# Replacements in a minibinder against a NifU N-terminal domain

The target is a NifU N-terminal domain-containing protein from Chloroflexota, annotated as part of the NIF system for FeS cluster assembly.

Target sequence: MGVAAVFPKPLCSLTEASYNLRRHRRSYDNPLIAEFARHFGMPKFRIEVDEATRTIVSVEVERDAVCGSSRFVAQGLMGVSVDEAEERAGLLHHHYPCMAAMGVDDDYHDTLMHISGHITKEQVKEQIKPFLKIVYITPPGRVRRK

Starting binder, 87 residues: QFFSQNYEYAHGLVVALLFLGRFEEAFELLKEAVRNRIRNDPEKKERYISDAKIHARATFAWIAKIKGNKEKLDALMKEIEEFLDNL

Here is the predicted structure of the unmutated complex.
């Protein structure tokens, strides 16, 4: 089985071409695993925001964690302010029975459960990022909107 | 030796087998994975049974949406729930 040939740590780090995180990231080229990873692995959301109220009005899950946590998180984000969405996603993930290990992982120096939650938060953050009011100042003094 | 990582990979393989339509292999692996998880940590038996139901329902609904086979998946889900109810 193609999944058995790739051991993502955590499983929710799997994408169509890579797995694991940061310095431990690995590439792979396997069409069977990639087809599976279109639907299972790193959470992939499509989030619609009502710009007037700055609240979430739709969350579609394009790729769910193998355990099903992404759809659980998606349901809980409905109606939530973009300013609260990232933290709410983390809280929702915490309440879902994640299968990831609770022991500290030597490679990441954190539990795989915490790492899985961080992935979910980052994937939600990427979708709502254009609606955040955080202003970045870059050298030489330019201001960028996200 | 049995971190949730071993159960995580076993469950991941179950999901992959369901995705490929290998339902009988997936069912047998799921049963063995749950039995092993309980064997290694019997004090959390009820939590692991509850979690297994949650994971199976979520997975089967997602696979049915992606691949179809809803009737077969619904039948398998009934067998899994009966298995879990009798642990």
């Amino acid at each position: 089985m193609g999944v058995a040939a790739v051991f993502p740590k955590p499983l929710c780090s799997l994408t169509e071409a890579s797995y694991n995180l940061r310095r431990h990231r690995r590439s792979y080229d396997n069409p069977l695993i990639a087809e599976f990873a279109r639907h299972f692995g790193m959470p992939k959301f499509r989030i619609e925001v009502d710009e007037a109220t700055r609240t979430i009005v739709s969350v579609e899950v394009e790729r769910d964690a193998v355990c099903g946590s992404s759809r659980f998180v998606a349901q809980g984000l409905m109606g939530v302010s973009v300013d609260e969405a990232e933290e709410r996603a983390g809280l929702l993930h915490h309440h879902y029975p994640c299968m990831a290990a609770m022991g500290v992982d030597d490679d990441y120096h954190d539990t795989l459960m915490h790492i899985s939650g961080h992935i979910t938060k980052e994937q939600v953050k990427e979708q709502i990022k254009p609606f955040l009011k955080i202003v970045y100042i870059t050298p030489p003094g330019r201001v960028r909107r996200k | 030796q049995f971190f949730s990582q071993n159960y995580e990979y076993a469950h991941g393989l179950v999901v992959a087998l369901l995705f490929l339509g290998r339902f009988e292999e997936a069912f047998e692996l799921l049963k063995e994975a749950v039995r092993n998880r309980i064997r290694n940590d019997p004090e959390k038996k009820e939590r692991y049974i509850s979690d297994a139901k949650i994971h199976a329902r979520a997975t089967f609904a997602w696979i049915a949406k992606i691949k179809g086979n809803k009737e077969k998946l619904d039948a398998l889900m009934k067998e899994i729930e009966e298995f879990l109810d009798n642990l």

The binder uses its first and third helices. The first lies against the target's F7, P8, L11, V66 and M99 and a helical face around F36. The third meets the target's C67, Y96 and P97, along with H39, F40 and R71.

All structures and effects here are model predictions, with no experiment behind them. Each mutant is compared with the template, meaning the best design so far, and its replacements are kept only if it improves on it.

## L to F at position 13, A to G at position 58

The binder's L13 grazes target M1, and the backbone of its A58 hydrogen bonds to target R71. Following these replacements, the target is predicted to be bound about as well as by the template. F13 brushes target F7, and G58 keeps the hydrogen bond, which needs no side chain.

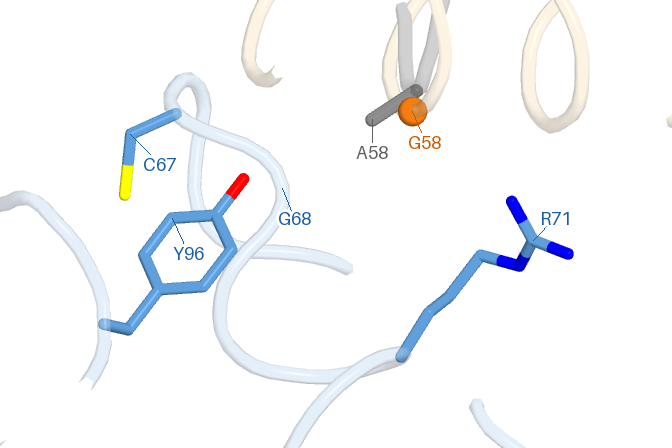
A to G at position 58 near target C67, G68, R71 and Y96, with the old side chain gray, the new one orange and target residues blue. Here and below, any dashes link polar atoms that lie close in one sampled model; the text counts only contacts that most of the models share.

## Q to G at position 5

The binder's Q5 sits in a loop without steady target contact. Putting glycine here should make binding no different. G5 makes no lasting contact either.

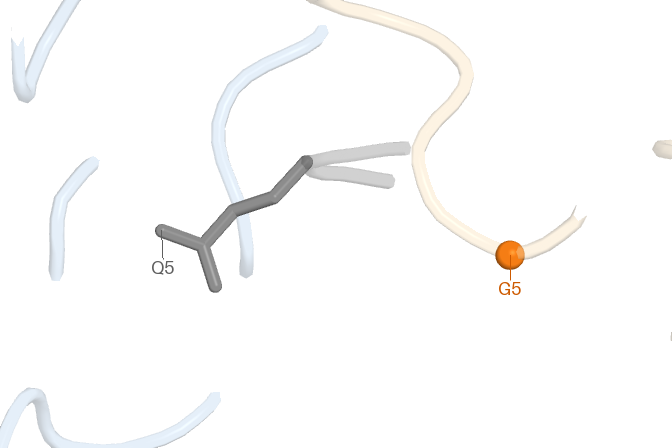
Q to G at position 5, with the old binder laid onto the new pose and no target residue near enough to draw.

## Y to H at position 9

Y9, in the binder's first helix, packs against target F7, P8 and L11 and hydrogen bonds to the F7 and P8 backbone. Carrying histidine, the binder is expected to bind like the template. H9 retains the F7 packing and the P8 hydrogen bond, which apparently suffice.

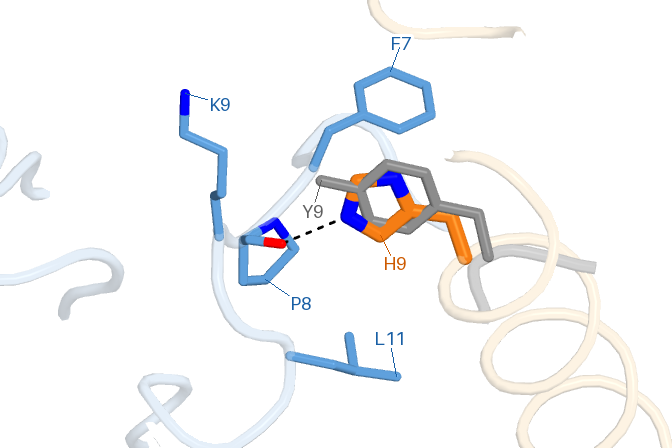
Y to H at position 9, with target F7, P8, K9 and L11.

## A to G at position 16, L to F at position 17

In the same helix, A16 touches target M1 and F36, while L17 has no steady partner. With both replaced, the target should be held about as well as before. G16 only skims F36 and F17 finds no partner, so the alanine's methyl group seems to contribute little.

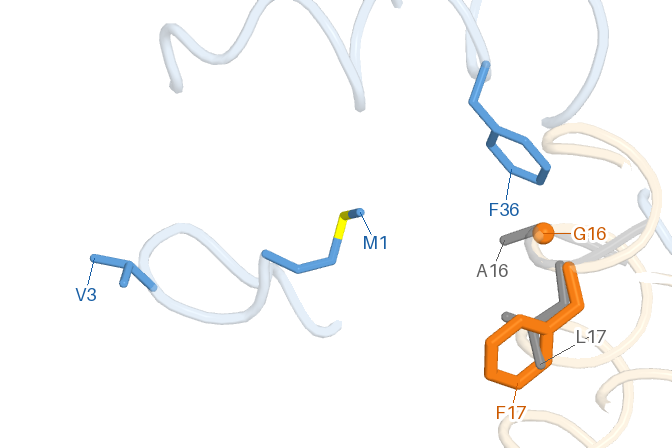
A to G at position 16 and L to F at position 17, with target M1, V3 and F36.

## Q to F at position 5

The binder's Q5, as noted, has no regular partner on the target. Adding an aromatic ring should leave binding unchanged. F5 also stays clear, so side-chain size appears unimportant here.

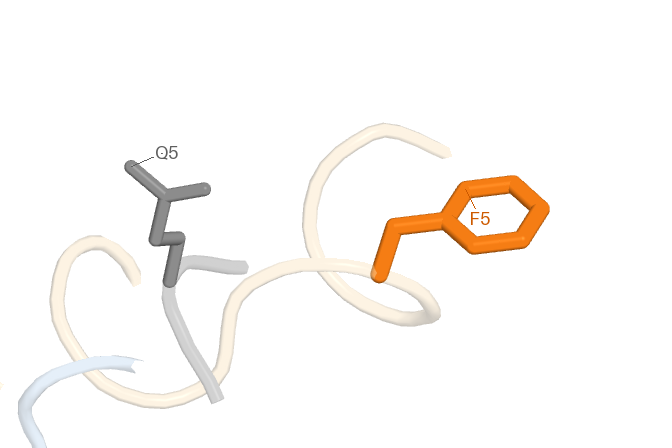
Q to F at position 5, with the old binder overlaid on the new pose and no target residue close enough to show.

## I to V at position 54

I54, in the binder's third helix, rests on target Y96 and P97. With valine, the binder is predicted to match the template. V54 covers the same pair despite being a carbon smaller, and binder L17 now touches target M1.

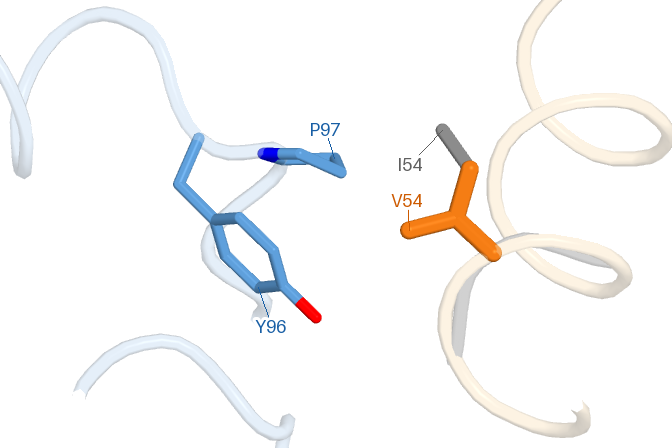
I to V at position 54, with target Y96 and P97.

## L to Q at position 20, H to N at position 55

The binder's L20 touches target M1. Its H55 packs against target C67, Y96, P97 and M99 and hydrogen bonds to the P97 backbone. Following these replacements, the target is predicted to be bound better, and this mutant becomes the template.

Q20 barely reaches target V3. N55 still touches M99 and hydrogen bonds to the backbone of both C67 and P97. A compact amide may suit these loop backbones better than a ring, though neither replacement is tried alone.

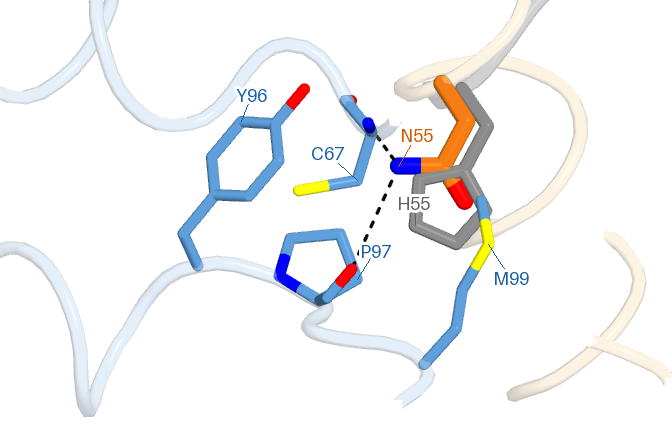
H to N at position 55, with target C67, Y96, P97 and M99.

## V to W at position 15, A to W at position 16

The binder's V15 sits against target F36, F40 and V66, and its A16 against V3 and F36. Adding two tryptophans should make binding weaker.

W15 gains a hydrogen bond to the V66 backbone but loses F40, while W16 spreads over target L32, I33 and F36. Binder F2 also leaves target F7. Two large rings may be too much where small residues fit, but either could be responsible.

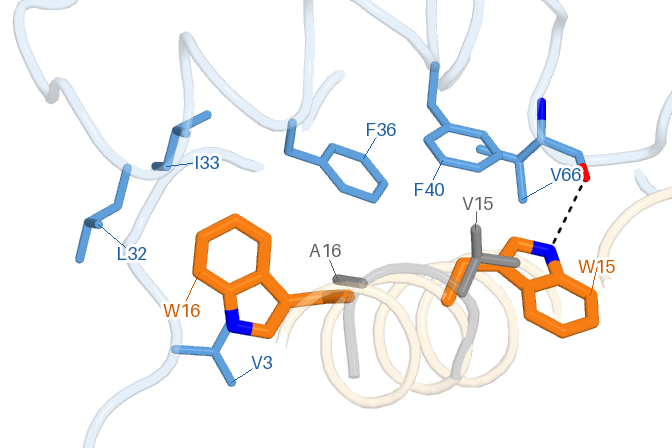
V to W at position 15 and A to W at position 16, with target V3, L32, I33, F36, F40 and V66.

## W to N at position 62

The binder's W62 lies against target F40, V61, D64 and R71 and hydrogen bonds to the H39 backbone. Carrying asparagine, the binder is expected to bind much like the template.

N62 touches F40 and hydrogen bonds to D64 and R71. Nearby, binder A58 trades its R71 hydrogen bond for packing on target G68 and R71. Polar bonds to this charged patch plausibly make up for the lost ring.

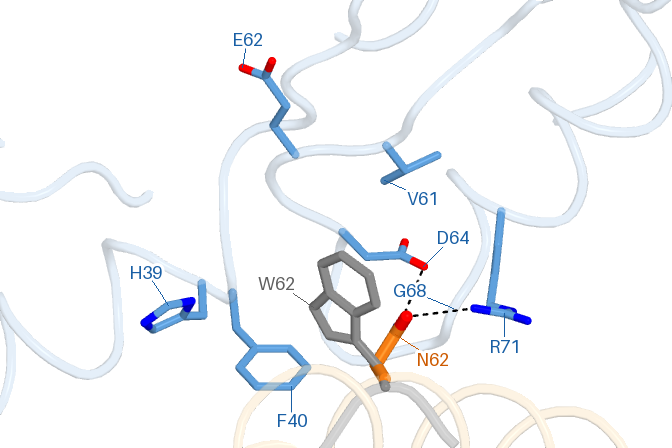
W to N at position 62, with target H39, F40, V61, E62, D64, G68 and R71.

## T to S at position 59

The binder's T59 lightly touches target F40, V66 and C67. After the switch to serine, the target should be bound equally well. S59 hydrogen bonds to the V66 backbone, and threonine's methyl group seems dispensable.

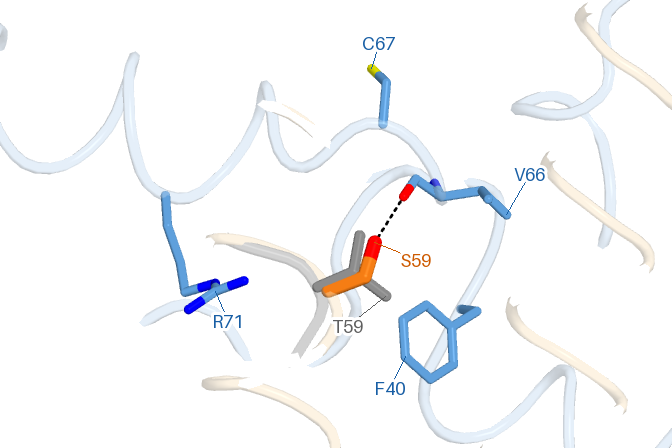
T to S at position 59, with target F40, V66, C67 and R71.

## Y to I at position 7, V to P at position 15

The binder's Y7 leans on target M99, and its V15 on F36, F40 and V66. These replacements should make little difference to binding.

I7 hardly touches M99, P15 keeps F36 and V66, and binder Y9 loses its hydrogen bonds to the target backbone. Binder R37 picks up M99, but the contacts do not really explain why the losses and a helical proline are tolerated.

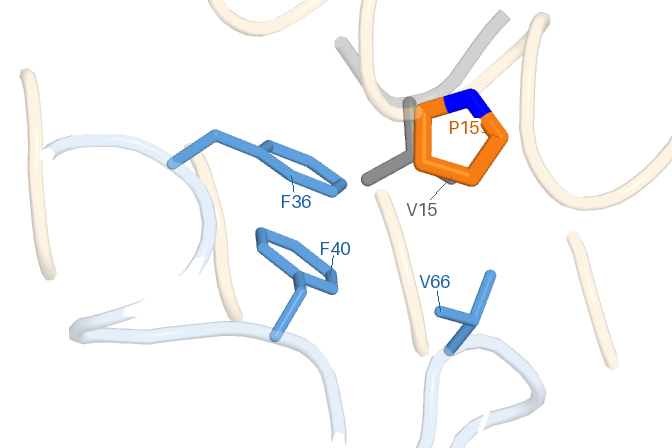
V to P at position 15, with target F36, F40 and V66.

## R to Q at position 22

R22, in a binder loop, just brushes target M1. With glutamine, the binder is predicted to bind as the template does. Q22 has no steady contact, and the charge seems unneeded at this edge.

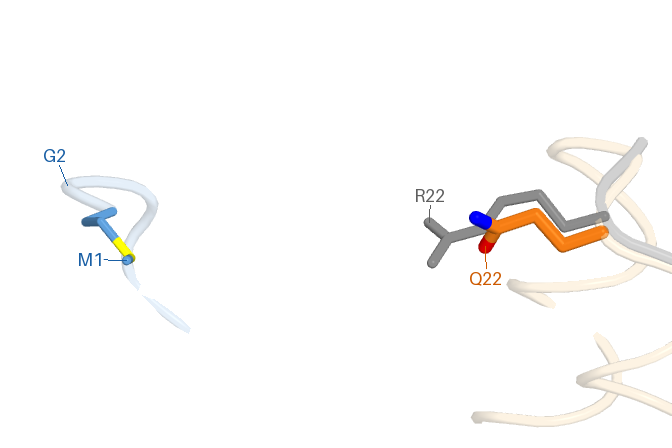
R to Q at position 22, with target M1 and G2.

## F to I at position 3

F3, near the binder's N-terminus, has no steady contact in this template. Following its replacement, the target should be bound just as well. I3 has no partner either, and binder F2 slips off target F7 at no apparent cost.

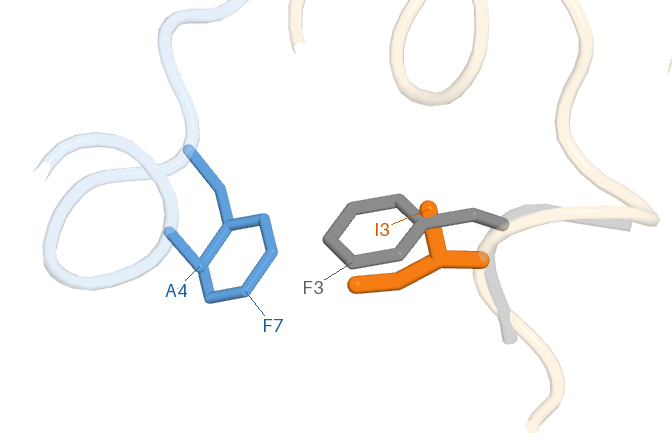
F to I at position 3, with target A4 and F7.

## H to Y at position 11

The binder's H11 packs against target V66 and M99. Adding tyrosine should make binding tighter, so this mutant is the new template.

Y11 has the same partners, while binder V15 loses touch with V66. The gain probably comes from a larger, less polar ring fitting two hydrophobic side chains better.

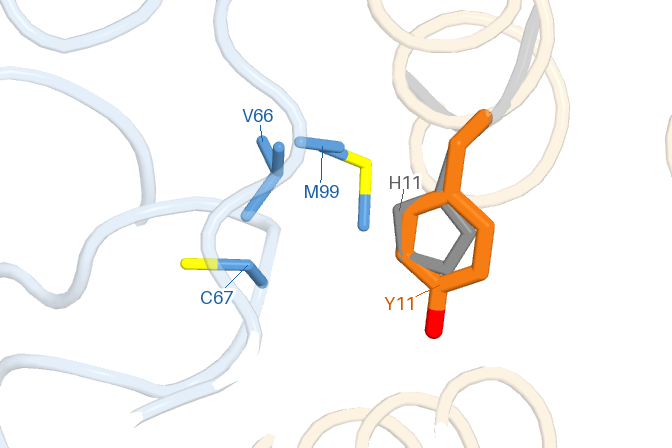
H to Y at position 11, with target V66, C67 and M99.

## I to L at position 54, I to L at position 66

The binder's I54 touches target Y96 and P97, and its I66 touches H39. Carrying both leucines, the binder is predicted to bind worse than the template.

L54 keeps its partners, L66 adds target F40, and binder W62 loses target V61. These shifts do not clearly explain the drop. Shape may matter, since valine, tolerated at 54, shares isoleucine's branching, but position 66 could equally be the cause.

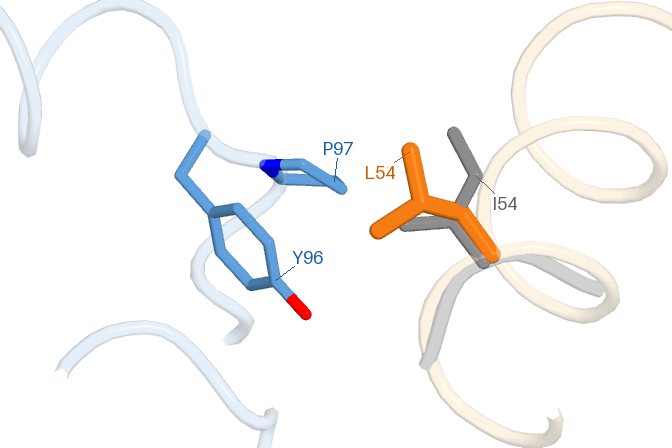
I to L at position 54, with target Y96 and P97.

## F to Y at position 3, N to V at position 55

The binder's F3 now rests on target A4 and F7, while its N55 bonds to the C67 and P97 backbone and touches M99. Following these replacements, the target is predicted to be bound far worse.

No reliable pose emerges, so the new contacts are unknown. Valine cannot make the amide's hydrogen bonds, which makes position 55 a suspect, but Y3 cannot be ruled out.

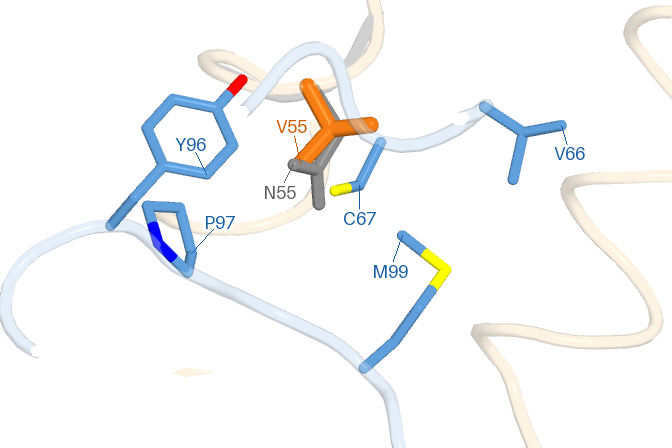
N to V at position 55, laid onto the earlier design's pose, with target V66, C67, Y96, P97 and M99.

## N to I at position 55, A to E at position 61

The binder's N55 has the contacts just described, and its A61 grazes target R71. Making these replacements should leave binding about the same.

I55 packs against C67, P97 and M99, and E61 forms a salt bridge with R71. Either could offset the missing hydrogen bonds, so losing those bonds cannot be assumed to explain the valine mutant fully.

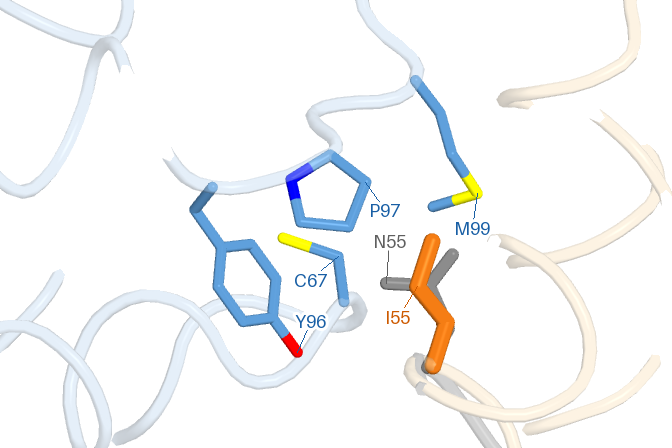
N to I at position 55, with target C67, Y96, P97 and M99.

## Y to F at position 11, T to S at position 59

The binder's Y11 touches target V66 and M99, and its T59 now hydrogen bonds to the V66 backbone. Carrying this pair, the binder is expected to equal the template. F11 and S59 preserve those contacts. Since serine alone was neutral earlier, the ring at 11 probably matters more than its hydroxyl.

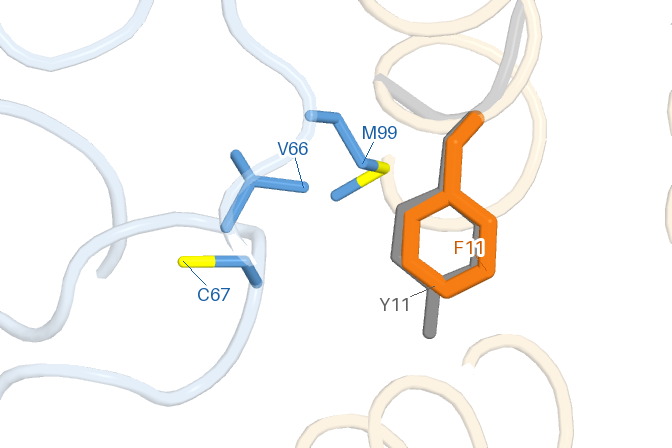
Y to F at position 11, with target V66, C67 and M99.

## L to F at position 13, K to E at position 65

The binder's L13 touches target M1, and its K65, in the third helix, has no steady partner. Following these replacements, the target is predicted to be bound better, and both are kept.

F13 makes no lasting contact, while E65 forms a salt bridge with target R71, which loses its hydrogen bond to binder A58. Swapping a positive charge for a negative one near arginine is the likelier source of the gain, although it is not tried alone.

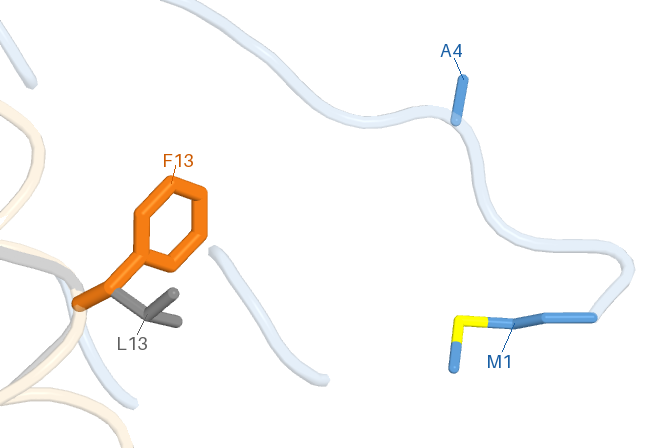
L to F at position 13, with target M1 and A4.

## The final design and what the target wants

This last mutant is the best overall, with a confidently modelled interface and far better predicted binding than the start. It carries Y11, F13, Q20, N55 and E65.

Final sequence: QFFSQNYEYAYGFVVALLFQGRFEEAFELLKEAVRNRIRNDPEKKERYISDAKINARATFAWIAEIKGNKEKLDALMKEIEEFLDNL

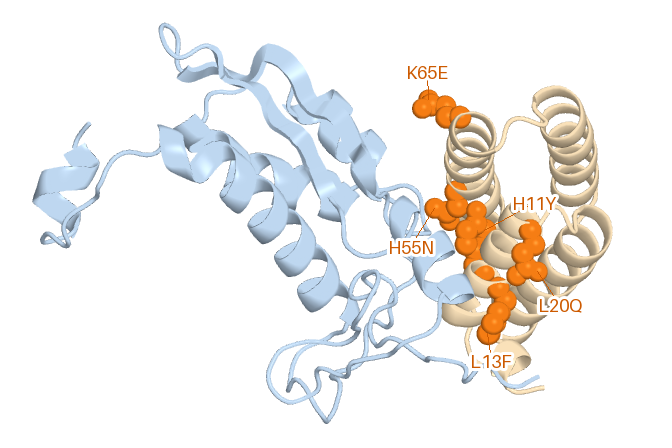
The final complex, with the target pale blue, the binder pale orange and side chains that differ from the start as orange spheres.

The predictions favor tyrosine or phenylalanine at binder position 11, against target V66 and M99; this is the clearest single gain. They also favor designs with asparagine at 55, bonding to the target's C67 and P97 backbone, and glutamate at 65, facing target R71, though each arrived with another replacement.

Around these, the binder wants isoleucine or valine at 54 on target Y96 and P97, a small hydroxyl residue at 59 by the V66 backbone, and tyrosine or histidine at 9 by F7 and P8. Position 62 accepts tryptophan or asparagine. Binder E8 on target L11 and M99, F19 on F36 and H39, and I63 on F40 persist in the final interface but were never varied.

The combinations to avoid, according to the predictions, are tryptophans at 15 and 16, leucines at 54 and 66, and above all tyrosine at 3 with valine at 55.